# Editing a nanobody against a Streptomyces DUF4232 protein

The nanobody covered a largely acidic surface of a DUF4232 domain-containing protein from an unclassified Streptomyces, where loops rich in glutamate and aspartate bordered a patch of aromatic and aliphatic side chains. All structures and binding effects here were computed, and experiments might show otherwise.

Target sequence: MDCTEDLLTVVVKKVSSPVNHLLIEAVNKGSRTCVLYEFPYMRFTADREEPVEPVEDSSPNAVVTLVPGATAYAGVTTASTDGSGAASGHRATTFGLVMLTEEDGGDQTEAQIPLPGGSLYVEDDSARVTYWQVSRGDALMW

Starting nanobody: QVQLQESGGGLVQPGGSLRLSCAASGTTSGLSLAGWYRQAPGKERELVASIISRDTTRYAESVEGRFTISRDNVKNTLYLQMNSLKPEDTAMYYCRDILTQSWGQGTQVTVSS

The two are predicted to dock like this:
Amino acid sequence: MDCTEDLLTVVVKKVSSPVNHLLIEAVNKGSRTCVLYEFPYMRFTADREEPVEPVEDSSPNAVVTLVPGATAYAGVTTASTDGSGAASGHRATTFGLVMLTEEDGGDQTEAQIPLPGGSLYVEDDSARVTYWQVSRGDALMW
Amino acid sequence: QVQLQESGGGLVQPGGSLRLSCAASGTTSGLSLAGWYRQAPGKERELVASIISRDTTRYAESVEGRFTISRDNVKNTLYLQMNSLKPEDTAMYYCRDILTQSWGQGTQVTVSS
């Protein structure tokens, strides 16, 4: 079965290294194993046409599955370090999340996930998200 | 409310081409997460192609290399270019805006000699 947002506890953490990174942790709170597809579909600005773009090179070699109680990870780069994305910069309090499935999200509605610390500076044009990973180390190396 | 209007279906010979269009009204999102689905008689509805992001599209294995999905954000329209059509592509084709959970009424594609 596909991992949908209602089967997961999603927590977002700010990390001290690398800079300008968030860590998304998704825990299977259900009683059955589910499948994670590709990457979290996410956007910081609700009426923006384009979501945060994935880091294609972070695609794992194998399908990521979550047994009950297991955690998967995605790393998010929120902003550039050289000022190149500053024109798209703003403070966000949440991001919209859709869990991709074999049918591209099924019947899910876009969930609003709180950002740590109440708000964060983000750059919509510079932000990137990894594919789902089985370890936090793999999620944070991008 | 979002309304989706498909067009471009029809009868075509094997090897032919069709271009489906899906015009969206009542939204400003530009069909950010959207796709084309099809349902043949006696079969379940299946995903054909989708746009997930600017640089990320998905295709069913049976249509990859033959079909191309695209989007025109100015016209708020999703397209499916179907080339090298086969009889097994015969189906009712539906567009879907996943973020609003909206479906069109469908357009029939029939590939027959």
């Amino acid at each position: 079965m596909d991992c949908t947002e209602d089967l997961l506890t999603v927590v977002v953490k700010k990390v001290s290294s690398p800079v300008n990174h968030l860590l998304i942790e998704a825990v299977n709170k259900g009683s059955r194993t589910c499948v994670l597809y590709e990457f979290p579909y996410m956007r910081f600005t609700a009426d923006r046409e384009e979501p945060v773009e994935p880091v294609e090179d972070s695609s794992p070699n194998a399908v990521v599955t979550l047994v009950p109680g297991a955690t998967a990870y995605a790393g998010v780069t929120t902003a550039s370090t050289d000022g190149s994305g500053a024109a798209s910069g703003h403070r966000a309090t949440t991001f919209g999340l859709v869990m991709l499935t074999e049918e591209d999200g099924g019947d899910q509605t876009e969930a609003q996930i709180p950002l740590p610390g109440g708000s964060l500076y983000v750059e919509d044009d510079s932000a990137r998200v990894t594919y789902w990973q089985v370890s936090r180390g793999d999620a944070l190396m991008w | 409310q979002v309304q989706l209007q498909e067009s471009g279906g029809g009868l075509v010979q094997p090897g032919g081409s069709l271009r489906l269009s899906c015009a969206a009204s009542g939204t400003t999102s530009g069909l950010s997460l959207a796709g084309w689905y099809r349902q043949a008689p006696g079969k379940e509805r299946e995903l054909v192609a989708s746009i997930i992001s600017r640089d990320t599209t998905r295709y069913a294995e049976s249509v990859e290399g033959r079909f191309t999905i695209s989007r025109d954000n100015v016209k708020n329209t999703l397209y499916l270019q179907m080339n090298s059509l086969k009889p097994e592509d015969t189906a009712m084709y539906y567009c879907r805006d996943i973020l609003t959970q909206s479906w069109g009424q469908g357009t029939q594609v029939t590939v027959s000699s």

Numbering ran sequentially along each chain, without an antibody scheme. Each round edited the baseline, the best design so far.

## Round 1: R to S at position 58, R to Y at position 96

Replacing these CDR2 and CDR3 arginines was predicted to be severely damaging. Binder R58 had formed salt bridges with target E38 and D104, and binder R96 with target D107. The variant could not be placed reliably. Lost charge pairing was a likely cause, although neither edit could be blamed individually.

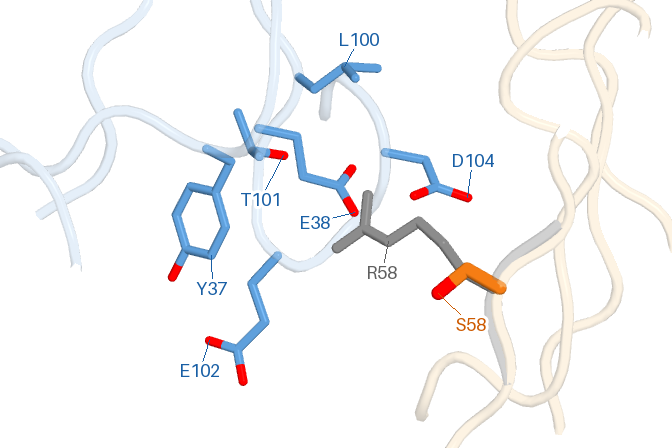
R to S at position 58, overlaid on the baseline pose, with the old side chain gray, the new orange and target residues, including E38 and D104, blue. Throughout, dashed lines are the polar contacts of just the one model drawn; the text counts only contacts that most of the models share.

## Round 2: G to N at position 30

Asparagine in CDR1 was predicted to be tolerated, leaving the baseline unchanged. The glycine had no stable partner, and its replacement only grazed target E50. Binder L47 lost its packing against target D104 without evident cost.

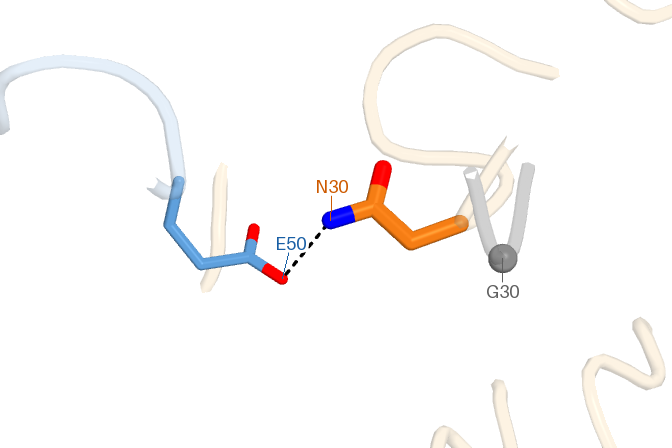
G to N at position 30, with target E50.

## Round 3: S to T at position 32

With threonine at this CDR1 site, the nanobody was predicted to bind more tightly and became the baseline. Threonine kept serine's hydrogen bond to the target E49 backbone, added another to target Y41 and packed against target E49, E50 and P51. Its extra methyl group plausibly filled space while orienting the hydroxyl. Binder D55 also gained contacts with target E53.

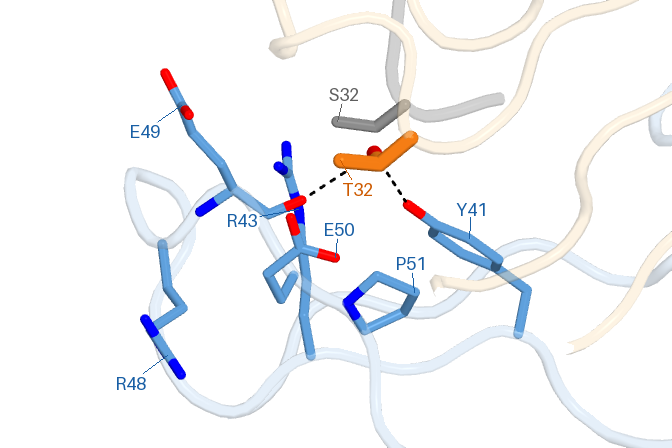
S to T at position 32, with target Y41, E49, E50 and P51.

## Round 4: R to M at position 58

The CDR2 methionine variant was predicted to bind more weakly and was dropped. Like arginine, methionine lay against target E38, but the salt bridges to target E38 and D104 disappeared, as did packing by binder L47. This suggested that a long side chain could not substitute for positive charge.

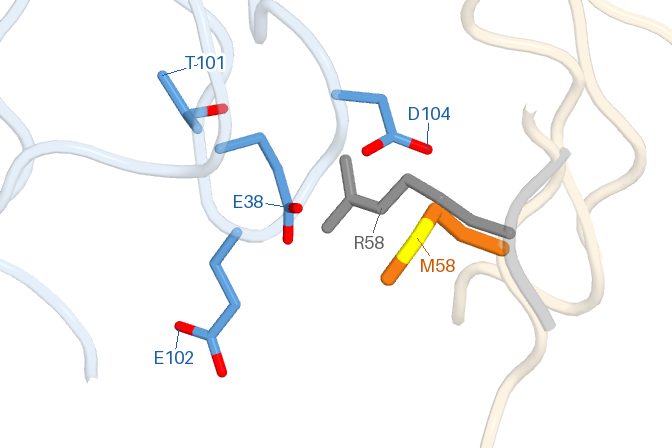
R to M at position 58, with target E38 and D104.

## Round 5: L to V at position 33

Shortening this CDR1 residue to valine was predicted to be highly damaging. Leucine had rested on target Y41 and V98, whereas the variant had no dependable binding pose. Valine may have been too short to reach that hydrophobic patch.

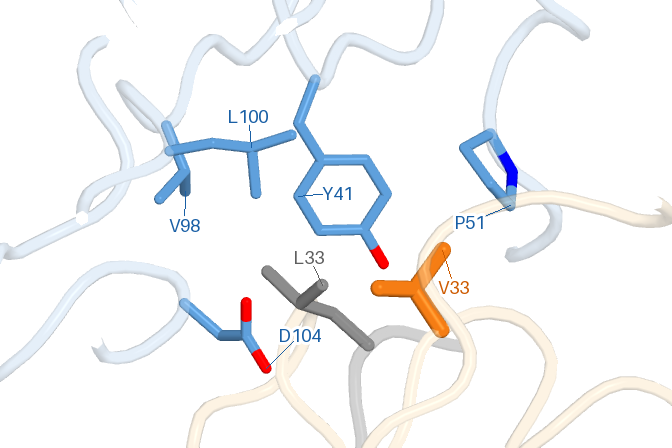
L to V at position 33, with target Y41, V98 and L100.

## Round 6: S to E at position 50

Much weaker binding was predicted with glutamate at this CDR2 site. Serine had donated a hydrogen bond to target D104. No reliable pose emerged, but a larger, negative side chain would be expected to crowd and repel that aspartate.

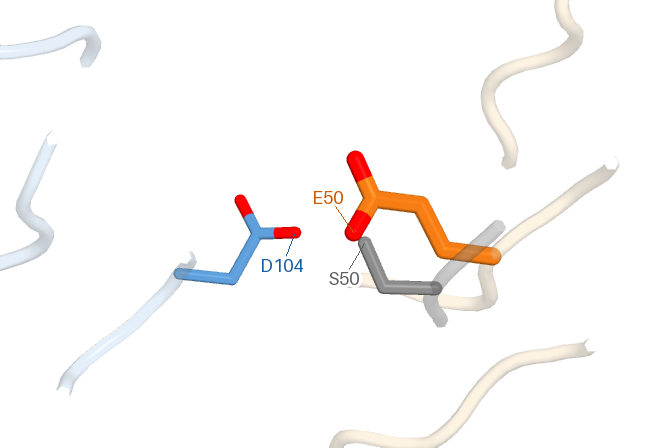
S to E at position 50, with target D104.

## Round 7: G to R at position 30

Arginine in CDR1 was predicted to be neutral and was not retained. Glycine had only brushed target E49, and arginine found no lasting partner. Positive charge apparently offered little merely by being near an acidic surface.

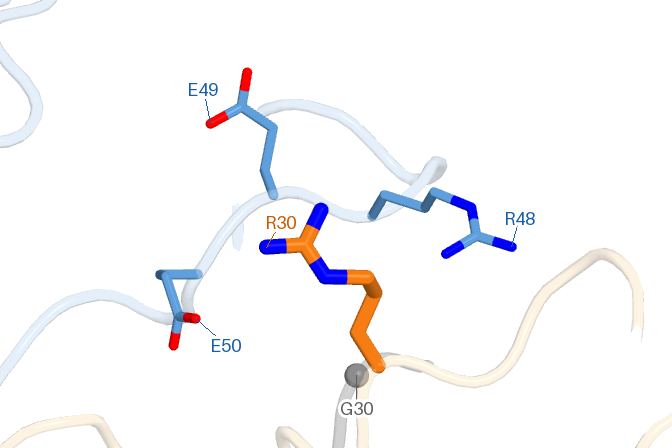
G to R at position 30, with target R48, E49 and E50.

## Round 8: L to F at position 99

Phenylalanine in CDR3 was predicted to be damaging, so leucine stayed. Leucine had packed against target Y41, and the ring additionally reached target M42, R43, V98 and E110. Despite some new contacts in CDR2, binder S53 and D55 lost their hydrogen bonds to target E53. The added bulk may have shifted the nanobody, trading those bonds for local packing.

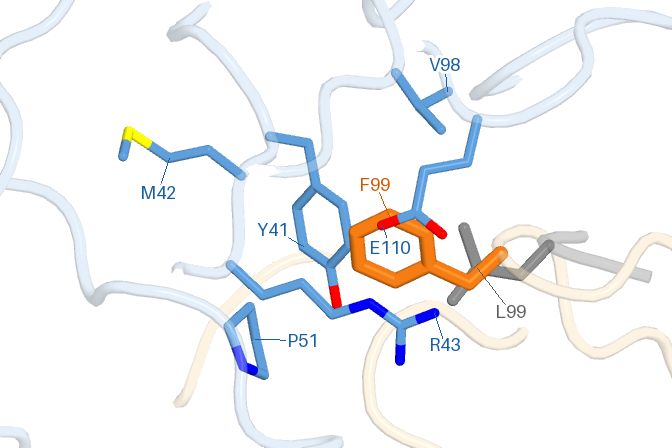
L to F at position 99, with target Y41, M42, R43, V98 and E110.

## Round 9: L to F at position 33

This CDR1 phenylalanine was predicted to be tolerated, but was not adopted. It kept leucine's contact with target Y41 and exchanged target V98 for L100 and D104. Binder Y37 gained a hydrogen bond to target D104, while binder T32 lost its bonds to target Y41 and E49. The gains and losses seemed to cancel.

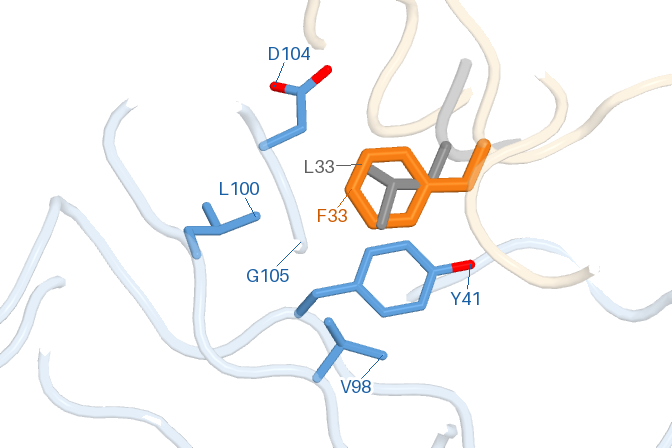
L to F at position 33, with target Y41, V98, L100 and D104.

## Round 10: I to V at position 98

Trimming this CDR3 residue to valine was predicted to be advantageous, and the edit joined T32 in the baseline. Both side chains packed against target D104, while binder framework residue Y37 gained packing against target E103. The smaller residue perhaps let that target loop settle closer.

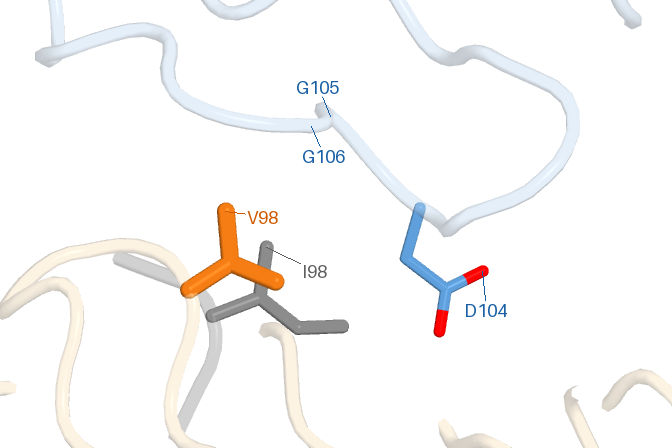
I to V at position 98, with target D104, G105 and G106.

## Round 11: D to R at position 55

Reversing this CDR2 charge left predicted binding about the same, and the baseline stood. Both residues packed against target E53 and hydrogen-bonded to it through their backbone. Aspartate had been close to that negative side chain, but arginine approached the positive target R128, possibly exchanging one repulsion for another.

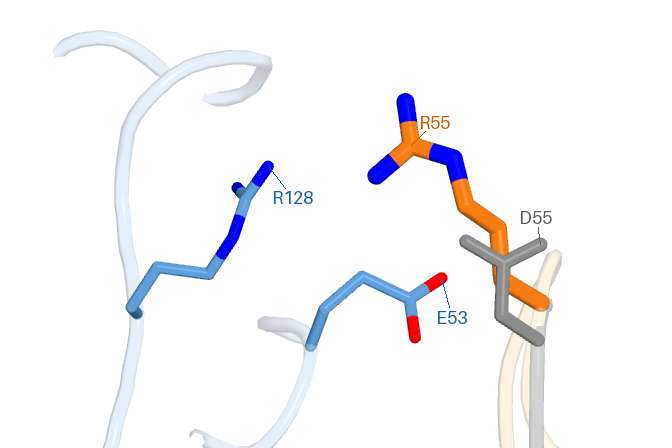
D to R at position 55, with target E53 and R128.

## Round 12: Q to V at position 101

Valine at this CDR3 site was predicted to be tolerated and was not carried forward. Glutamine had hydrogen-bonded to the backbone of target G106 and Q108 and leaned on target D107, whereas valine merely skimmed target T109. The glutamine contacts therefore appeared dispensable.

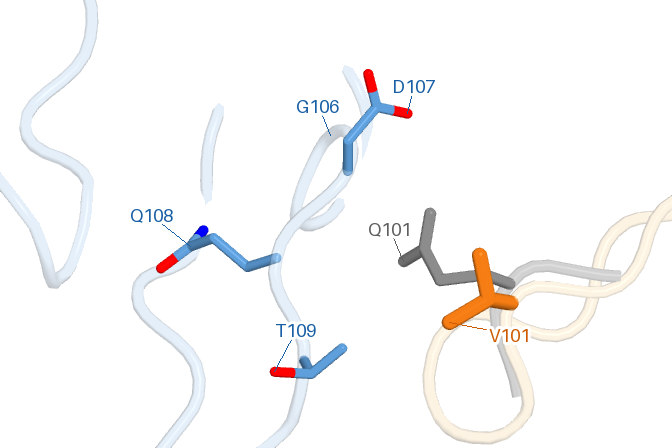
Q to V at position 101, with target G106, D107, Q108 and T109.

## Round 13: R to F at position 58, Q to I at position 101

With these hydrophobic residues in CDR2 and CDR3, the nanobody was predicted to bind far more weakly. Its pose was uncertain, but neither side chain could reproduce the earlier salt bridges or hydrogen bonds. Rounds 4 and 12 made the loss of binder R58 the likelier cause, although these exact edits were not separated.

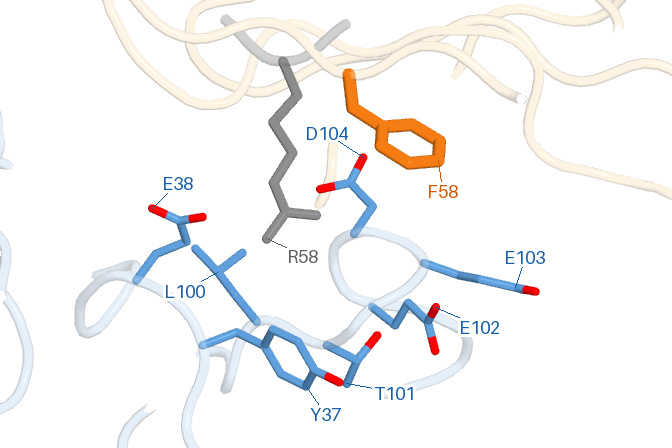
R to F at position 58, with target E38, T101 and D104.

## Round 14: L to Y at position 33, S to G at position 50

Together, tyrosine in CDR1 and glycine in CDR2 were predicted to be strongly damaging, and no credible pose remained. Leucine had contacted target Y41, V98, L100 and D104, and serine had hydrogen-bonded to that same aspartate. A bulkier, more polar side chain, the missing serine hydroxyl or both could have been responsible.

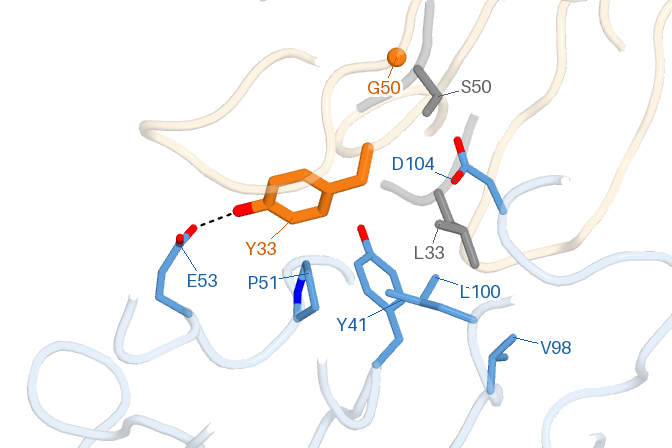
L to Y at position 33 and S to G at position 50, with target Y41, V98, L100 and D104.

## Round 15: T to I at position 28, D to R at position 55

Isoleucine in CDR1 and arginine in CDR2 were jointly predicted to be advantageous, and both entered the baseline. Binder position 28 traded a marginal contact with target R48 for one with target E49. Binder R55 kept the contacts with target E53 without a like charge nearby, and binder S53 gained packing against target F39. Since R55 alone had been neutral, I28 appeared to contribute, independently or in combination, although its faint contact did not explain how.

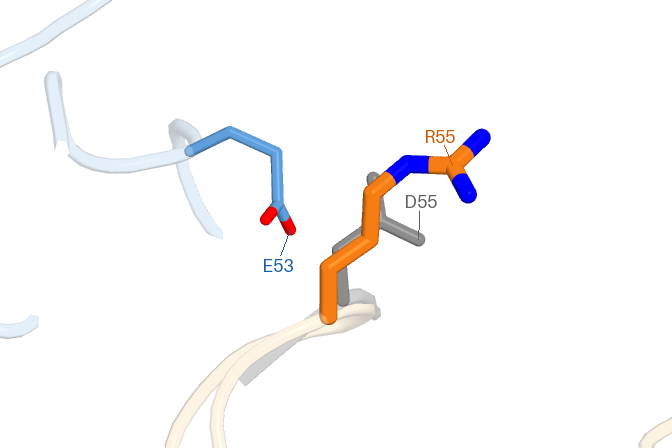
D to R at position 55, with target E53.

## Round 16: V to K at position 98

The CDR3 lysine variant was predicted to bind much more weakly and was discarded. Valine had lain against target G105, while lysine packed against target D104 without forming a salt bridge. Binder T32 lost packing with target E50 and P51, and binder L33 with target V98, suggesting that the long side chain disturbed the seating of CDR1.

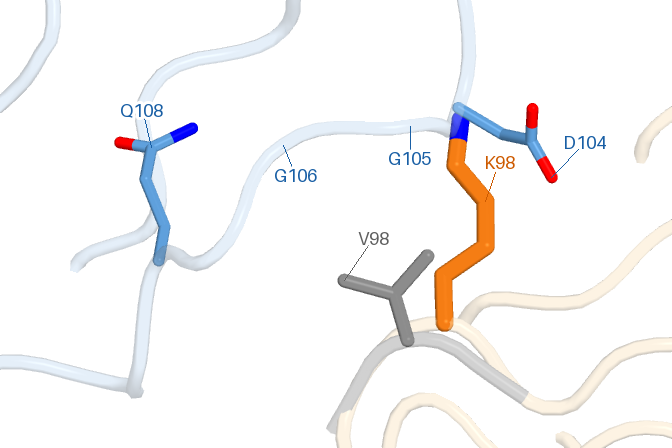
V to K at position 98, with target D104, G105, G106 and Q108.

## The final design and what the predictions favored

The best design came from round 15 and was predicted to bind far more tightly than the starting nanobody, with a confidently modelled interface. It carried T to I at position 28, S to T at position 32, D to R at position 55 and I to V at position 98.

Final nanobody: QVQLQESGGGLVQPGGSLRLSCAASGTISGLTLAGWYRQAPGKERELVASIISRRTTRYAESVEGRFTISRDNVKNTLYLQMNSLKPEDTAMYYCRDVLTQSWGQGTQVTVSS

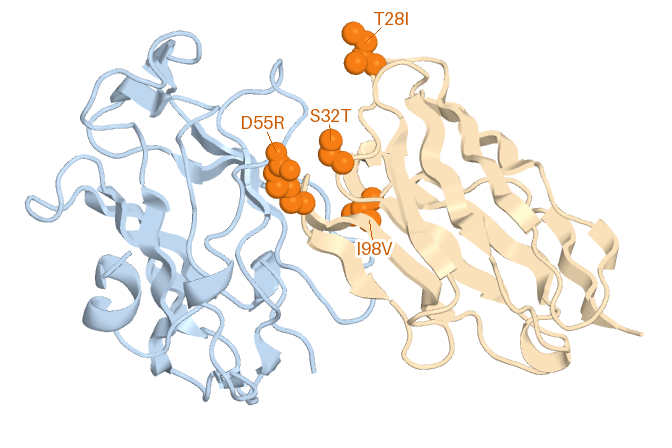
The final complex, with the target pale blue, the binder pale orange and side chains differing from the start as orange spheres.

Around target Y41, the predictions favored closely fitted binder side chains: threonine at 32, leucine or phenylalanine at 33, and leucine at 99. Around target D104, they favored positive arginine at binder position 58, a small hydrogen-bond donor at 50 and compact valine at 98. Binder I28 and R55 were favored as a pair, while positions 30 and 101 were indifferent to the single edits tried. Binder R71 and R96 formed salt bridges with target E50 and D107, respectively, and binder I52 covered target F39 and L100, but none was tested alone.

The predictions argued against removing the charge at binder position 58, placing an acid at 50, shortening 33, enlarging 99 or introducing lysine at 98. Even on this acidic surface, extra positive charge or more contacts did not by themselves improve predicted binding.